Scientist: This site on ArsC1, an arsenate-mycothiol transferase from Actinomycetes, mixes exposed hydrophobic side chains with charges and open backbone groups. How does a 90-residue minibinder cover the greasy parts without stranding the polar ones?

The target sequence is: MTEGRPAVLFLCTHNAGRSQMALGFFTHMAGHRAVAWSGGSEPGKEINPTAVDVMAERGIDITGEYPKPWTDEIVQGADVVVTMGCGDTCPYFPGKRYENWDLPDPAGQPIEAVRPIRDDIEQRVRYLLVELNITD

The starting binder is: QKTIDEKVEEIIEEARREGLTPEQILELGRKEMEEYRKRGTLAGFMAMKEFMQIFKLDLREYLKEEGVSPEEIRKVMRRANEIDNALVNQ

In silico complex, binder last:
């Protein structure tokens, strides 16, 4: 456990859309008050360009990230593991706090379909921050 | 004895005082993260990850203050992420 900062891990299959958008919102809102990272069970080649675009509409630049596999260390170190559609391919460590966000996959979708997914993720991140006692 | 926030602040203040290039700043960050990783413990790994996140946040703000273009800032942040990934995969 980090010293006084909760640690959150955002997982999806490809680490290209949902988990990257969640990471972006979480880091932007939490700032120095929490630590977070993301990963995928089958990492993609690049961040979903449409995800980049819809996050930019909210003033959040995620172009510095790229898809990565999860590792045992990042899972073990997290206080909360948030899964977003990776099902059985995502790790499960007994006793760890788990949240599953049932969110559509933005891959291959037009921007009009991705915006609602981005907005849903934003709201779920806001609720998570409240649960972590990170309020403004 | 110093907090992670204080260690990052020291790097940023050295950068400001000495006029360090982004590459030099990244090397200072890399050296600090490597020290955490060398501990070989989960707590050391978590300190490394916490340091990297705070370092990226503060470095981004520093580069904005210095008038670095958004394009160049993005390149520096990608380099920081590459360092992070390399140390995670040790």

Colleague: Every verdict on binding comes from a predicted interface, so structures and outcomes alike are computed, not measured. Mutations are in the binder, and each mutant is compared with the working design, the best so far.

Scientist: L57 rests against target G31 and H32, while V88 grazes target T71. Should I prioritize L57I/V88I?

Colleague: No, predicted binding falls sharply. I57 keeps the same partners and I88 reaches target I74, so the contacts don't explain the loss.

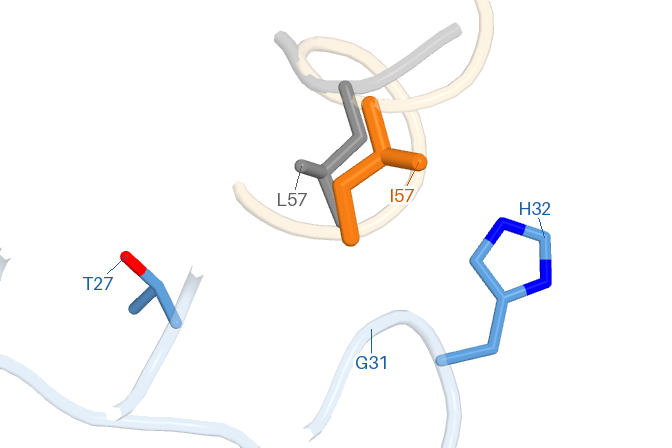
L57I beside target G31 and H32, with the old side chain gray, the new one orange and target residues blue. These views use one predicted model apiece and draw its polar contacts as dashes; the text counts only contacts that most of the models share.

Scientist: Q53 hydrogen-bonds to the backbone of target A34 and A36 and touches V35; I54 lies against target R5 and H32. Does Q53I/I54T tighten or loosen binding?

Colleague: It loosens it greatly in the prediction, leaving no reliable placement for the binder. Isoleucine's side chain cannot hydrogen-bond and threonine offers less hydrophobic surface, so either could be responsible.

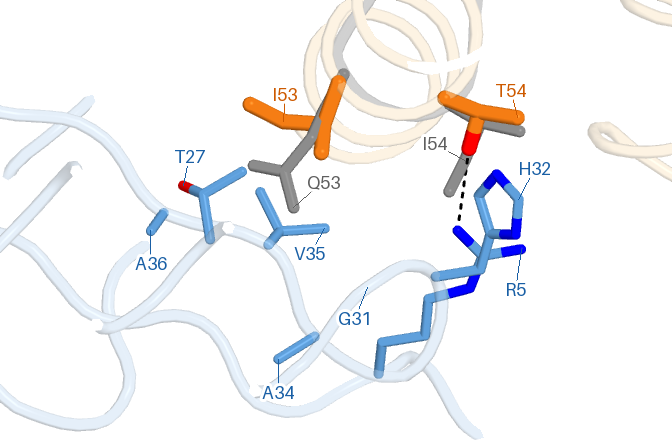
Q53I/I54T near target R5, H32, A34, V35 and A36.

Scientist: K56 only brushes target E65. Does Q53N/K56R, which also shortens that backbone-binding glutamine, push affinity up or down?

Colleague: Up, as modelled, and this becomes the working design. N53 keeps target V35 and the A36 bond but loses A34, while R56 still scarcely reaches E65. The contacts show no clear cause, and neither mutation can take sole credit.

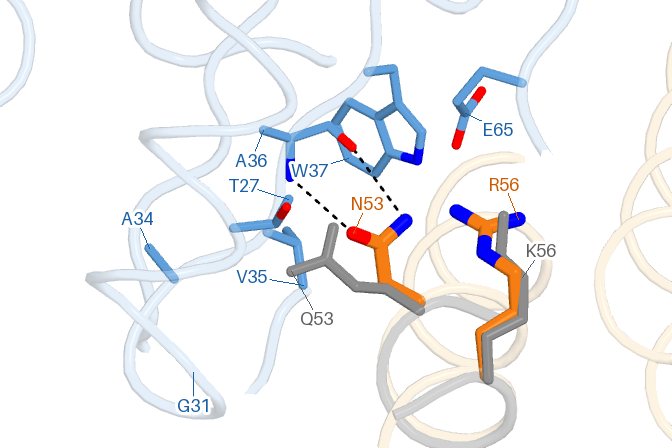
Q53N/K56R with target V35, A36 and E65.

Scientist: I4 touches target E3 and bonds to it through backbone, and N53 holds target A36. Is I4L/N53M expected to keep, gain or lose binding?

Colleague: It is expected to lose binding. L4 meets target T2, and M53 shifts to target R5 and H32. Giving up the A36 bond may matter, though binder N81 also loses a backbone bond with target Y66.

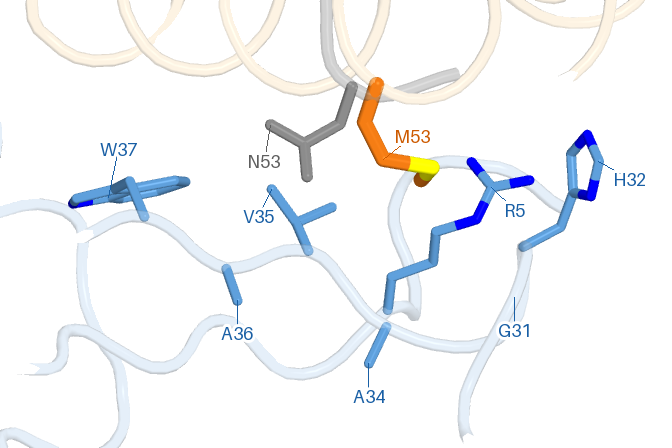
N53M among target R5, H32, V35 and A36.

Scientist: N81 makes backbone hydrogen bonds with target G64 and Y66, and leans on Y66. Is N81K worth prioritizing?

Colleague: No, computed binding drops steeply, and the binder's position becomes uncertain. A long, charged lysine probably cannot replace a compact amide against this loop.

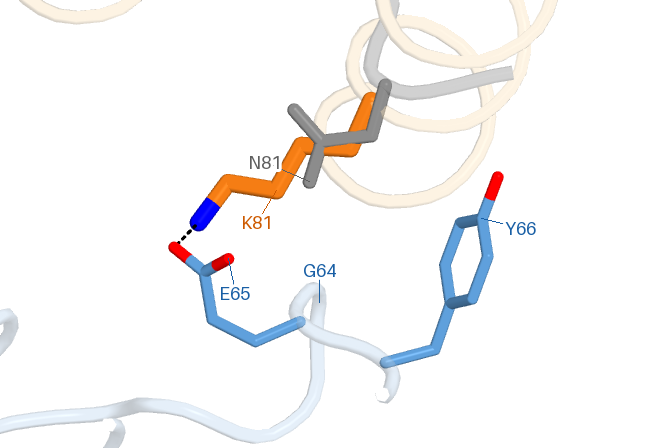
N81K beside target G64, E65 and Y66.

Scientist: Back to I54, against target R5 and H32. With I54L, is binding tighter or looser?

Colleague: Looser, by the look of the prediction. Leucine touches the same residues, so any preference for isoleucine's shape is an inference.

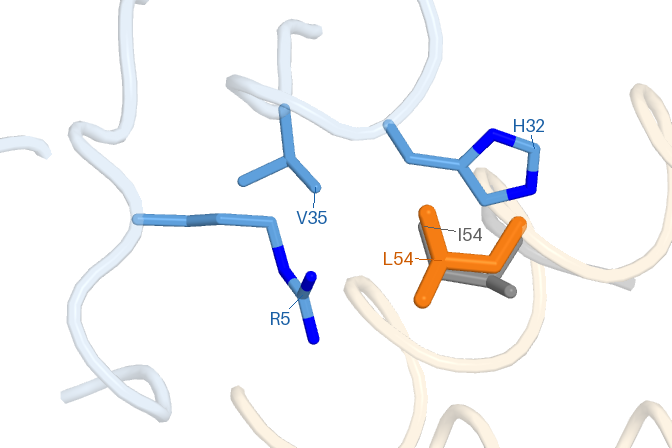
I54L next to target R5 and H32.

Scientist: K49 lies along target W37 and I74, and N85 against target Y66. Which way does K49L/N85I move affinity?

Colleague: Predicted affinity rises, and both mutations are carried forward. L49 adds target V35, while I85 covers target W37, Y66 and K68. Hydrophobic side chains plausibly suit the exposed tryptophan better, although their contributions aren't separated.

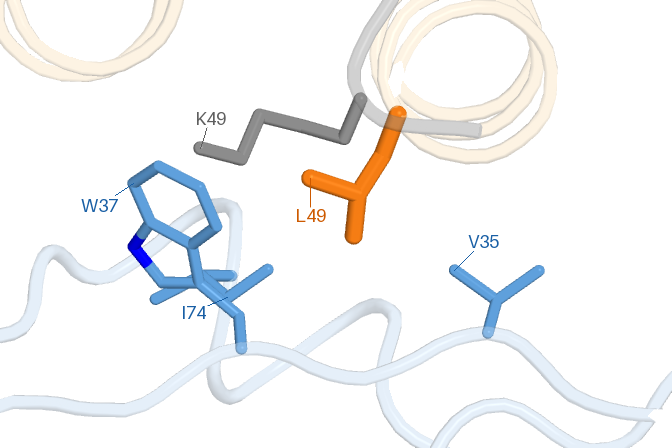
K49L against target V35, W37 and I74.

Scientist: N81 now bonds to the backbone of target G64, and I85 has those three partners. Would N81K/I85E keep, gain or lose binding?

Colleague: It is predicted to lose a great deal. K81 touches target W37 and forms a salt bridge with E65, but sits near the target's positive K68. E85 keeps Y66 and K68 but leaves W37. Repulsion and lost hydrophobic cover may outweigh the new bridge.

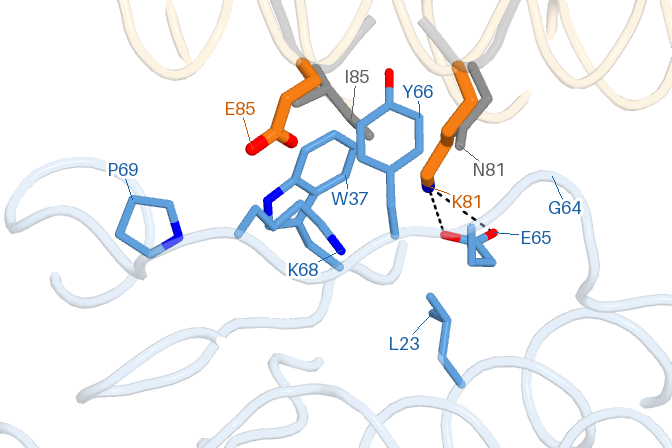
N81K/I85E with target W37, E65, Y66 and K68.

Scientist: A80 has no lasting contact with the target. Should A80S be a priority?

Colleague: Yes, modelled binding improves, so it joins the working design. S80 makes no steady contact either, but binder R56, R74 and R78 gain contacts with target G64, T63 and Y66 respectively, while binder N81 loses its G64 bond. The effect seems indirect, perhaps a shift in how the helices sit.

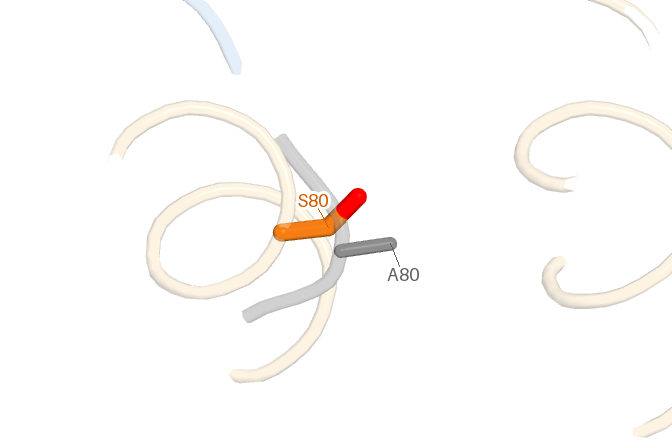
A80S, with no target residue close enough to draw.

Scientist: D5 forms a salt bridge with target R5, and N53 still holds target V35 and A36. Does D5W/N53L tighten or loosen things?

Colleague: Predicted binding is much looser. W5 meets target H32, and L53 touches H32 and V35. The bridge and the A36 bond both vanish, suggesting that greasy contacts are poor substitutes here.

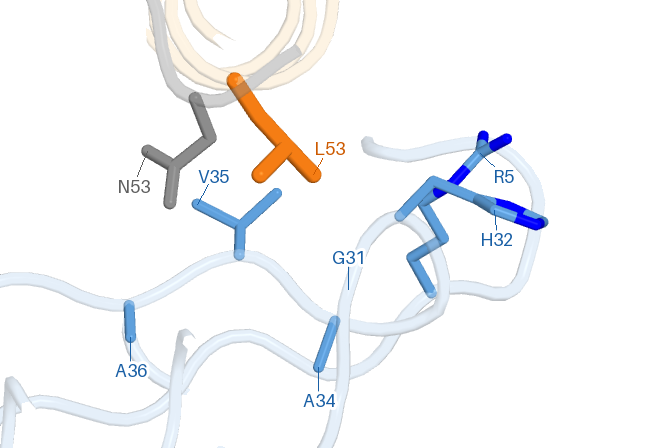
N53L near target H32, V35 and A36.

Scientist: D58 hydrogen-bonds to target H32, and R78 lies over target G64 and Y66. Does D58Q/R78S send affinity up or down?

Colleague: Down, in the prediction. Q58 has no steady partner and S78 only skims G64. Either lost contact could account for it.

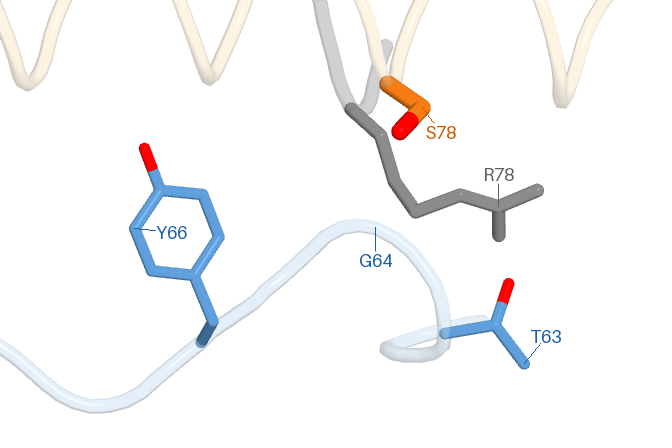
R78S beside target T63, G64 and Y66.

Scientist: I85 currently sits against target W37 and K68. Should I expect I85M to keep, gain or lose binding?

Colleague: Expect a large loss. M85 touches target Y66 and K68 but leaves W37. This single change suggests that being hydrophobic isn't enough, and that isoleucine's branched shape fits the tryptophan.

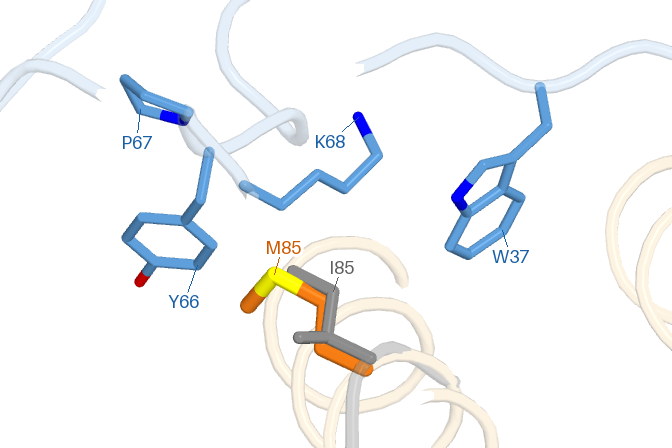
I85M with target W37, Y66 and K68.

Scientist: N81 now hydrogen-bonds to target E65 and the Y66 backbone. Would you prioritize N81G/I85D, which also replaces the isoleucine on W37?

Colleague: No, computed binding falls a long way. Both new residues make backbone bonds with target Y66, but neither holds E65 or W37. Those losses probably hurt, and glycine may also destabilize the helix.

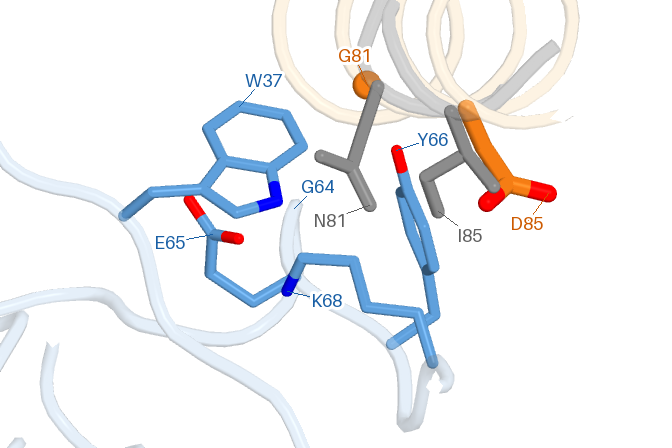
N81G/I85D near target W37, E65 and Y66.

Scientist: Binder R37 forms a salt bridge with target E73, and M46 touches target G77. Is binding tightened or loosened by R37K/M46Q?

Colleague: Loosened, as modelled. Q46 adds a hydrogen bond to the G77 backbone, but K37 loses the bridge, and binder L49 slips off target V35 and W37. The new bond apparently doesn't repay those losses.

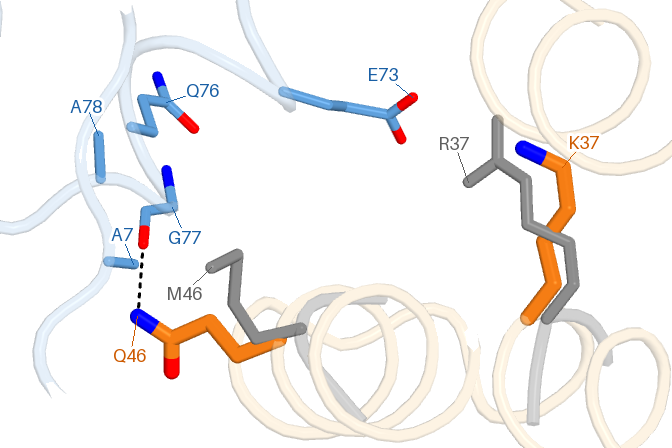
R37K/M46Q with target E73, Q76 and G77.

Scientist: F45 covers target E73 and I74, and I85 remains on target W37 and K68. What's your view of affinity with F45H/I85Q?

Colleague: It is predicted to go far down. H45 keeps only E73, and Q85 turns to hydrogen-bond with target Y66. Both more polar replacements abandon hydrophobic partners, a likely reason for the drop.

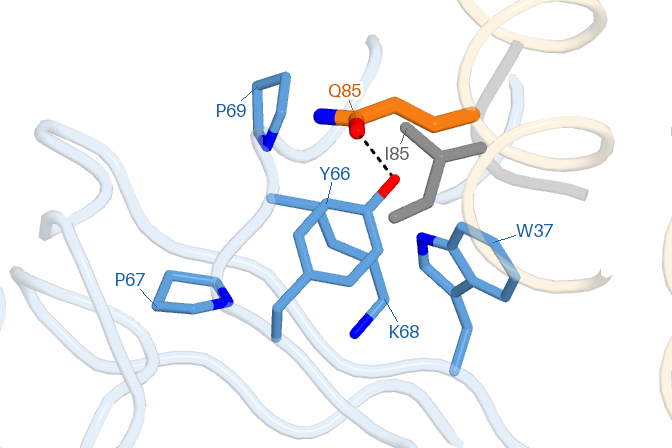
I85Q beside target W37, Y66 and K68.

Scientist: M52 just grazes target W37, while R78 rests on target G64 and Y66. Does M52Y/R78N stand to keep, gain or lose binding?

Colleague: A heavy loss is predicted. Y52 hardly reaches target W37 and E65. N78 keeps arginine's partners and bonds to the backbone of target T63 and G64. However, binder R74 loses its salt bridge to target D61 and binder R56 its G64 bond, which may cost more.

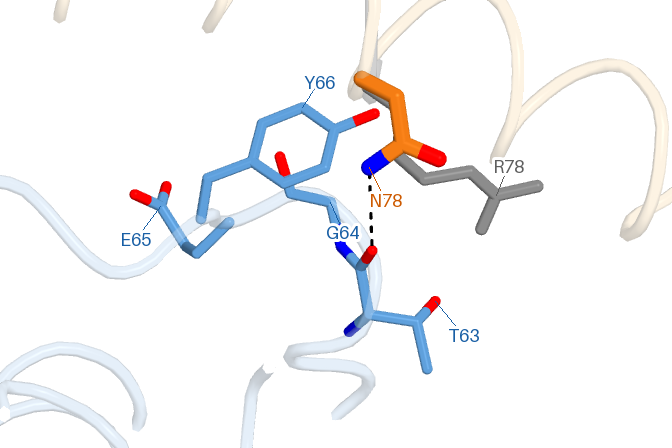
R78N against target T63, G64 and Y66.

Scientist: Which design comes out best overall?

Colleague: The one carrying K49L/Q53N/K56R/A80S/N85I. Its predicted binding is far better than the starting binder's, and its interface is modelled with confidence.

Its sequence is: QKTIDEKVEEIIEEARREGLTPEQILELGRKEMEEYRKRGTLAGFMAMLEFMNIFRLDLREYLKEEGVSPEEIRKVMRRSNEIDIALVNQ

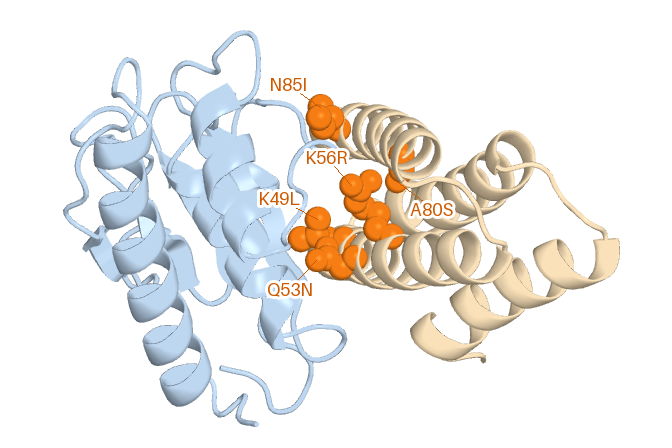
The whole final complex, with the target pale blue, the binder pale orange and side chains that differ from the start as orange spheres.

Scientist: So what does this target want from a binder?

Colleague: The predictions favor a hydrophobic center, with binder F45, L49 and I85 covering target V35, W37 and I74. Beside it, they favor short amides at binder 53 and 81, bonding to the backbone of target A36 and Y66. Around the rim, the best design pairs binder D5 and E50 with target R5, binder D58 with target H32, and binder R37, R56 and R74 with target E73, E65 and D61. It keeps binder R78 over the target's loop, and serine is preferred to alanine at 80, seemingly indirectly.

The predictions disfavor lysine at 81, and even conservative swaps of isoleucine at 54 or 85. Hydrophobic residues at 53, polar ones at 85 and shorter ones at 78 also look best avoided, though that evidence comes from paired mutations.